Engineer: The target is hypoxanthine phosphoribosyltransferase from the Terrabacteria group.

Target sequence: MPFAHPAEQRLAELFDSYGIRWEYEPTTFVLATDAEGRPTSAFTPDFYLPDFDLYVELTTLRQPLVTRKHRKLRALAALRPDVRVKMLYRRDVERLAAKYGLGSLVA

Starting minibinder: NLSDEELKKLAEEREKEAEKLYEKAKKDGDEEKLAIVEIANLVFNKFLKKEPNSNALRVAHYEFLIEFLQ

Co-folded model of the target and the binder:
Amino acid sequence: MPFAHPAEQRLAELFDSYGIRWEYEPTTFVLATDAEGRPTSAFTPDFYLPDFDLYVELTTLRQPLVTRKHRKLRALAALRPDVRVKMLYRRDVERLAAKYGLGSLVA
Amino acid sequence: NLSDEELKKLAEEREKEAEKLYEKAKKDGDEEKLAIVEIANLVFNKFLKKEPNSNALRVAHYEFLIEFLQ
Repeated sequence: MPFAHPAEQRLAELFDSYGIRWEYEPTTFVLATDAEGRPTSAFTPDFYLPDFDLYVELTTLRQPLVTRKHRKLRALAALRPDVRVKMLYRRDVERLAAKYGLGSLVA
Repeated sequence: NLSDEELKKLAEEREKEAEKLYEKAKKDGDEEKLAIVEIANLVFNKFLKKEPNSNALRVAHYEFLIEFLQ
């Protein structure tokens, strides 16, 4: 299954190892439209965890894209307060995998 | 090696420490720390259902949370 980034694959592998169901990019939230109703801003979280009704987005620190992504998350929260999104940094996926991945708790 | 009673006490101590650090992260608005801890708890809760009486696993989990929250 082709992921956009290795960190997404690592997170999916972690979810798989613990039987956490996940869907990759299943939902695009339209945040703005033009006068003709065409989307002009949208946000597609990387993962949806159906058992927890939770979206997870992977991102990086100290990038202009992080600032824009925070703006999109605020817009989504205003439009859909029923939608939960957690933003994880790619480095934190590695920290999670190091501690919980591939039986670390058992070993 | 710690006895099960010693592990239980240690797990309780680590849990309280992690909760204290988590509340600080909430007051500080540290969304990165809050997010990694939420995912870690989701993962651990799945694992704990399979081994509900393991104090050693509880100690390891809470020590990981403390590390994430520092």

Analyst: Every structure and every change in binding described here is predicted, and none is measured.

Engineer: What does K46A, in the binder's second helix, do?

Analyst: It is predicted to impair binding, so the starting design stays. The long side chain of K46 lies against the target's I20 and F52, whereas alanine reaches only I20. Several contacts shift elsewhere too, with binder A40 leaving target Y100, for example. Lysine's hydrocarbon stem may provide useful cover for this nonpolar patch, though the loss cannot be pinned on one contact.

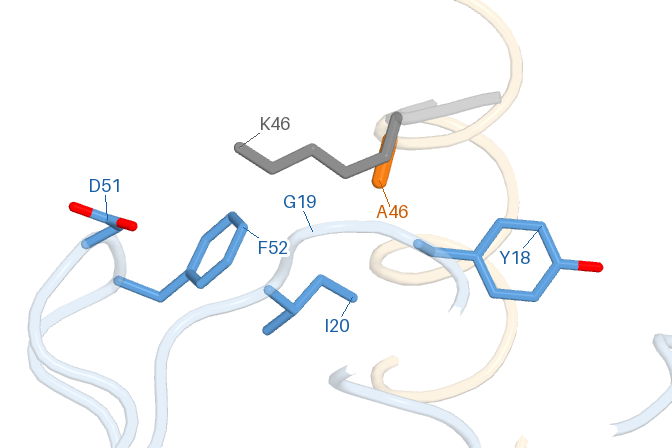
The K46A site, with the old side chain in gray, the new one in orange, and target residues including I20 and F52 in blue. In every panel, a dashed line is a polar contact in that particular model; the text goes by what most predictions agree on, which may be fewer bonds.

Engineer: How about H61W, in the third helix?

Analyst: That variant ranks far worse. The binder's H61 hydrogen bonds to the target's Y100 and rests against it. With tryptophan, the model cannot place the binder reliably, so there are no new contacts to compare. The larger double ring probably fails to fit where histidine makes its bond.

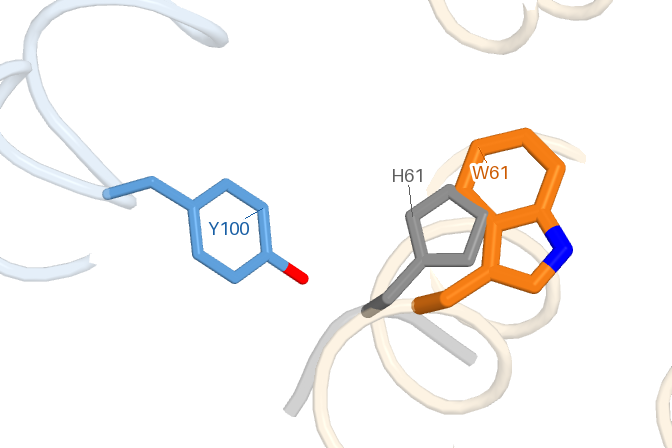
H61W beside the target's Y100.

Engineer: And F64K, on the same helix?

Analyst: A large predicted loss. The binder's F64 touches the target's K99, Y100 and L105, and the lysine variant yields no dependable arrangement of the complex. A plausible cause is the positive charge introduced beside target K99, in otherwise largely nonpolar surroundings.

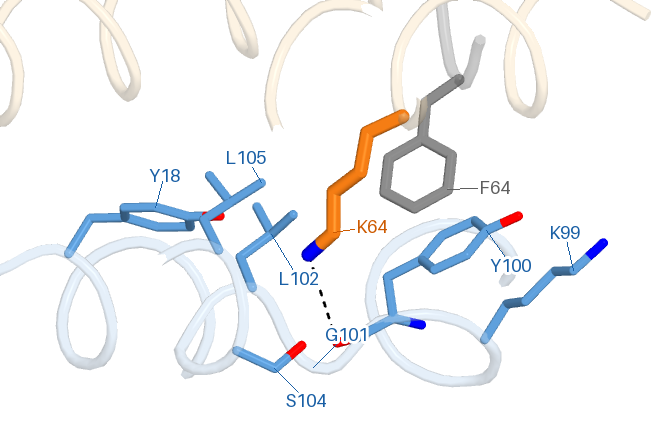
F64K among target residues including K99, Y100 and L105.

Engineer: What happens with V43I, in the second helix?

Analyst: It is predicted to improve binding and becomes the best design so far. Valine contacts the target's Y18 and Y100, and isoleucine keeps these while also reaching L14. Its extra carbon seems to fill spare hydrophobic room. Elsewhere, binder F68 gains a backbone hydrogen bond to target R95.

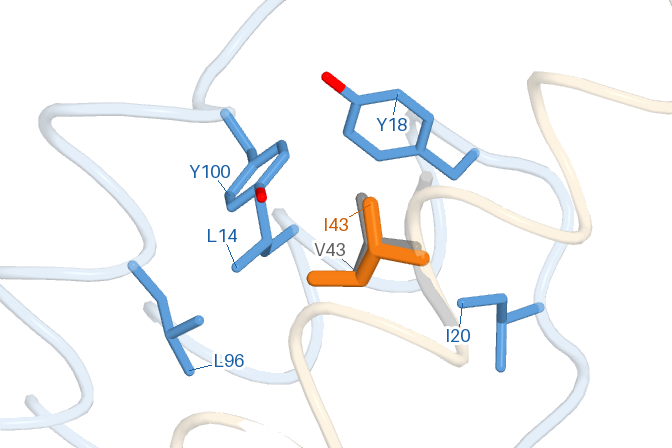
V43I with target residues including L14, Y18 and Y100.

Engineer: With V43I in place, how does F64A fare?

Analyst: It ranks better and is carried forward. Alanine retains the contact with target K99 but gives up those the ring made with Y100 and L105, while the binder's A60 now meets L105. The ring is evidently dispensable, and removing it may let the third helix settle differently. This suggests that F64K suffers from what lysine brings more than from what phenylalanine takes with it.

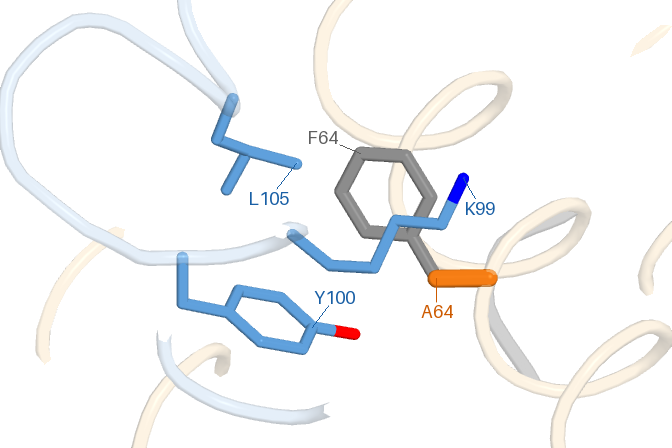
F64A near the target's K99, Y100 and L105.

Engineer: What about I36F, in the second helix?

Analyst: By the model, that variant is far less likely to bind. Either side chain touches the target's D92, R95 and L96, but the surroundings change. Binder I39 loses target L88, binder K46 trades target F52 for Y18, and binder F68 picks up target D92 while losing its backbone bond to R95. The bulky ring may be pushing the helices out of their fit, so I36 stays.

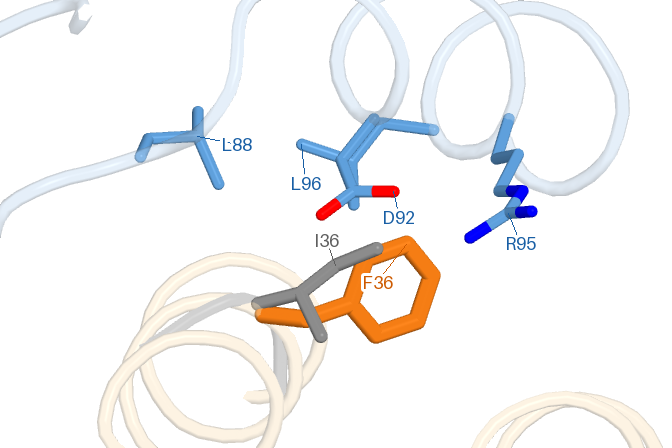
I36F with the target's L88, D92, R95 and L96.

Engineer: What does F68S do, near the end of the third helix?

Analyst: It is predicted to impair binding severely. The binder's F68 spreads across the target's R95, L96, K99 and Y100, besides making that backbone bond. With serine, the model finds no trustworthy placement for the binder. A small polar group presumably cannot replace a ring that covers leucine, tyrosine and the hydrocarbon stems of the charged residues.

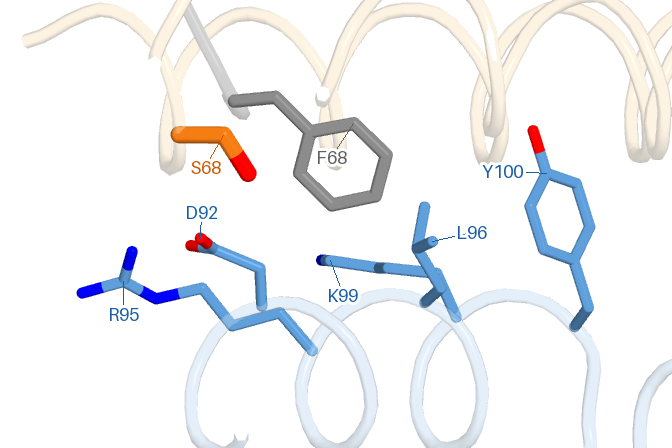
F68S alongside the target's D92, R95, L96, K99 and Y100.

Engineer: And the paired substitutions L42I/F47A, in the second helix?

Analyst: They bring a large predicted gain, and both join V43I and F64A in the best design so far. Binder L42 contacts target F52, while isoleucine, which branches closer to the backbone, reaches I20 as well. Binder F47 touches target Y18 and L105, while alanine keeps only Y18. Binder K46 also loses its contact with F52. A closer fit at 42, less crowding at 47, or both could be responsible, but the substitutions arrive together and neither can take the credit alone.

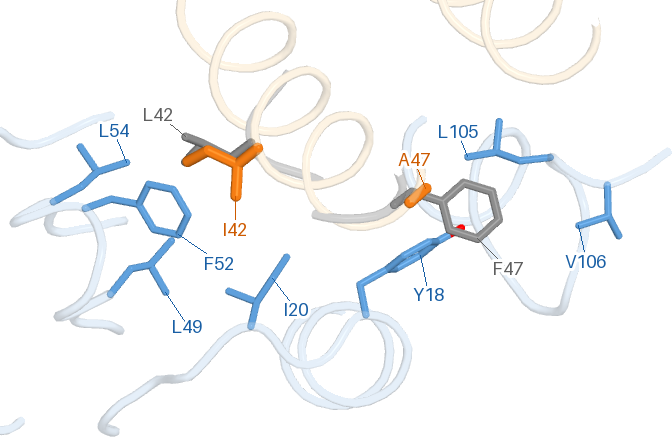
L42I/F47A with target residues including Y18, I20, F52 and L105.

Engineer: How does E38I, earlier in that helix, compare with this design?

Analyst: It ranks about the same and is not kept. The binder's E38 forms salt bridges with the target's R84 and K86, while isoleucine merely rests against K86. The bridges may be worth little overall, as often happens when charged groups could interact with water instead.

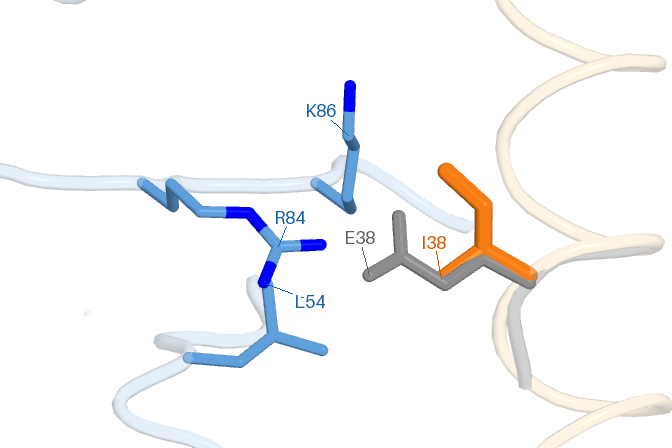
E38I facing the target's L54, R84 and K86.

Engineer: What is the result for F68Y?

Analyst: Predicted binding is essentially unchanged, so phenylalanine stays. Tyrosine covers the same target residues, R95, L96, K99 and Y100, and hydrogen bonds to the backbone of R95. Taken with the serine variant, this suggests that the ring is what matters and an added hydroxyl is simply tolerated.

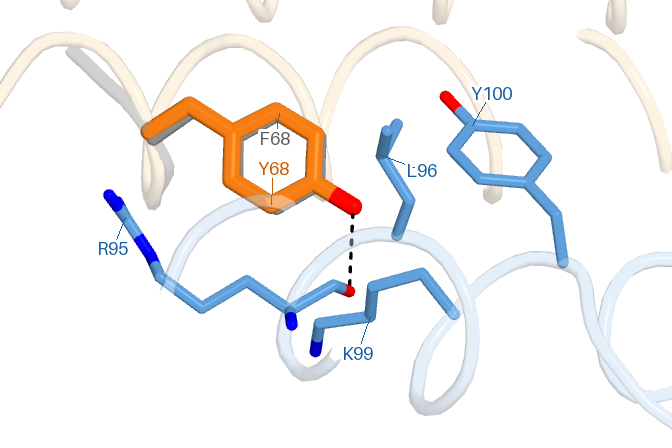
F68Y with the target's R95, L96, K99 and Y100.

Engineer: And H61Y?

Analyst: The predicted loss is large. In the best design so far, H61 hydrogen bonds to the target's Y100, but a tyrosine there hardly meets that residue. Tyrosine can form hydrogen bonds too, yet its hydroxyl lies much farther from the backbone than histidine's nitrogens, probably out of position for this partner.

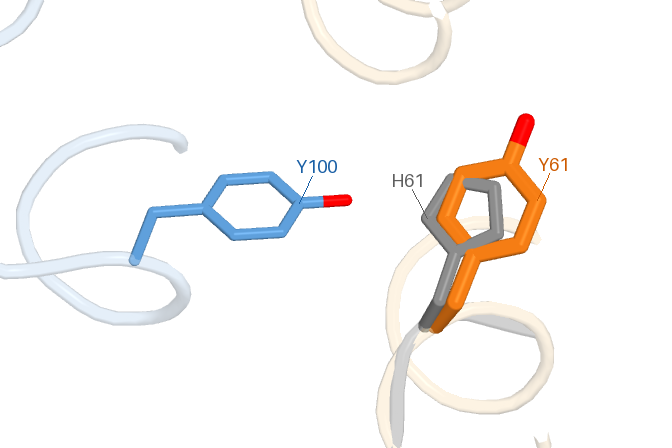
H61Y next to the target's Y100.

Engineer: What does H61M do at that position?

Analyst: It ranks worse than the best design so far. Methionine lies against the target's Y100 and L105, but histidine's hydrogen bond is gone. A flexible chain may be easier to accommodate than a large ring, which would explain a smaller penalty than with tyrosine or tryptophan.

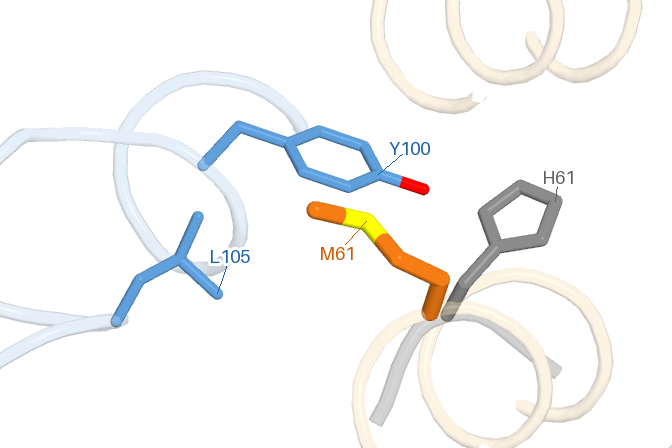
H61M with the target's Y100 and L105.

Engineer: Back on the second helix, how does K46Y fare?

Analyst: By the model, it is about as likely to bind, and lysine is retained. K46 now touches only the target's I20. Tyrosine extends over Y18, G19, I20 and F52 and hydrogen bonds to target D51. The contacts do not explain why this broader footprint brings no advantage.

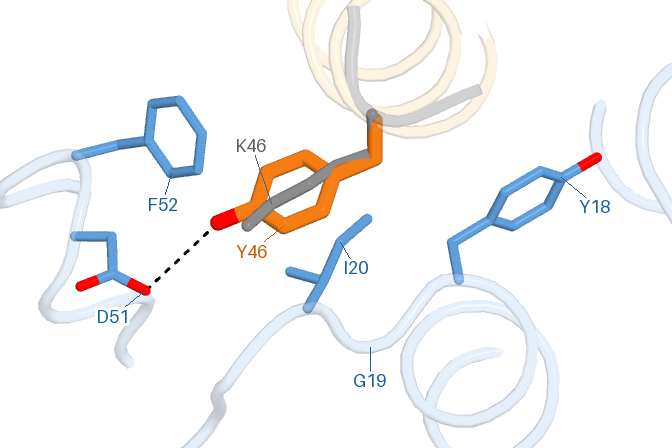
K46Y among the target's Y18, G19, I20, D51 and F52.

Engineer: What about reversing a charge with E38R?

Analyst: There is no clear predicted gain or loss, so E38 stays. Arginine gives up the salt bridges to the target's R84 and K86 but still leans on K86. Repulsion might be expected, though the long side chain may turn its charge toward water. As with E38I, charge pairing here appears to count for little.

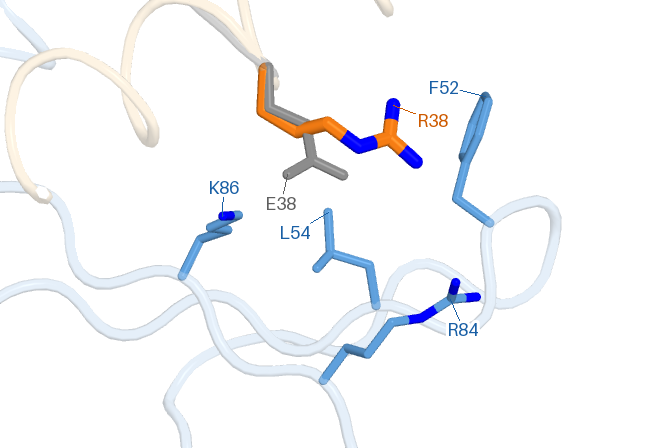
E38R near the target's F52, L54, R84 and K86.

Engineer: And A47Y, toward the end of that helix?

Analyst: It is predicted to impair binding. Alanine touches only the target's Y18, while tyrosine adds L105 and a hydrogen bond to the backbone of G103. Binder F44 also gains target L105, but binder A64 loses a contact with target Y100 that it has in the best design so far. Bulk at 47 may engage the target's loop at the expense of the fit against its helix. That agrees with L42I/F47A, although it does not isolate the effect of F47A.

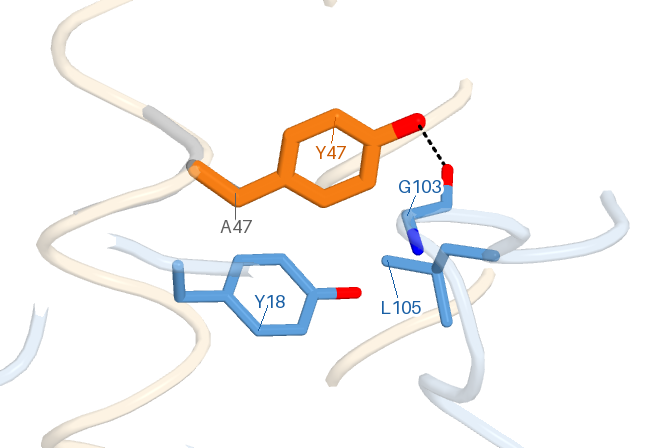
A47Y with the target's Y18, G103 and L105.

Engineer: How does H61F rank?

Analyst: Far worse. Phenylalanine still touches the target's Y100 but cannot make histidine's hydrogen bond. An aromatic ring alone seems insufficient, and the substitutions at 61 together point to a need for histidine's compact shape and well-placed polar nitrogen.

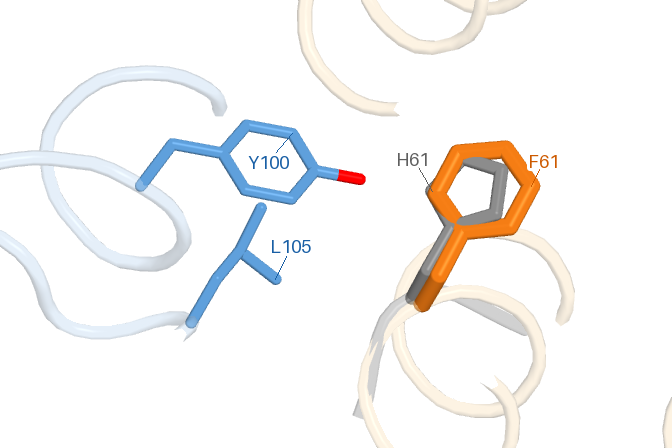
H61F beside the target's Y100 and L105.

Engineer: Which design is best overall?

Analyst: The one carrying L42I/V43I/F47A/F64A. It ranks far better than the start, and its interface is predicted with confidence.

Final sequence: NLSDEELKKLAEEREKEAEKLYEKAKKDGDEEKLAIVEIANIIFNKALKKEPNSNALRVAHYEALIEFLQ

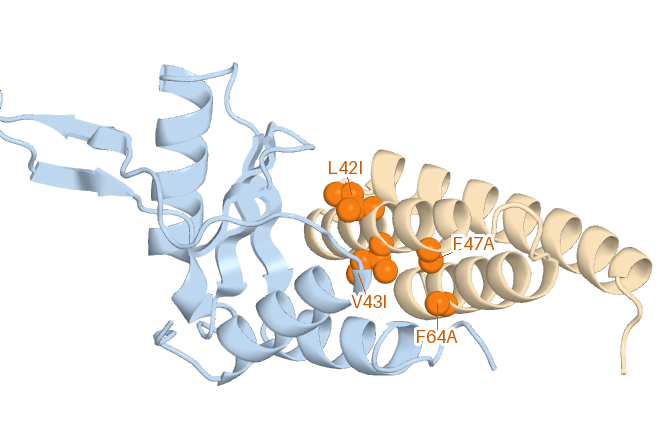
The whole final complex, with the target in pale blue, the binder in pale orange, and the side chains of L42I/V43I/F47A/F64A as orange spheres.

Engineer: So what does this target want from a binder?

Analyst: The predictions favor a closely fitted hydrophobic face built from two helices. On the binder's second helix, that means branched aliphatic side chains: I36 against the target's D92, R95 and L96, I42 against I20 and F52, and I43 against L14, Y18 and Y100. Binder I39 meets target L88 and L96, though no variant tests it. On the third helix, they favor histidine at 61 to hydrogen bond with target Y100, and phenylalanine or tyrosine at 68 to cover the target's R95, L96, K99 and Y100.

Alanine is favored at binder positions 47 and 64. Position 38 accepts negative, nonpolar or positive side chains, and 46 accepts lysine or tyrosine, though alanine ranks worse there in the starting design. The things to avoid, by these predictions, are bulky rings at 36 and 47, lysine at 64, a small polar residue at 68, and replacing H61. Extra contacts do not by themselves improve predicted binding, and the fit of the whole face appears to matter more.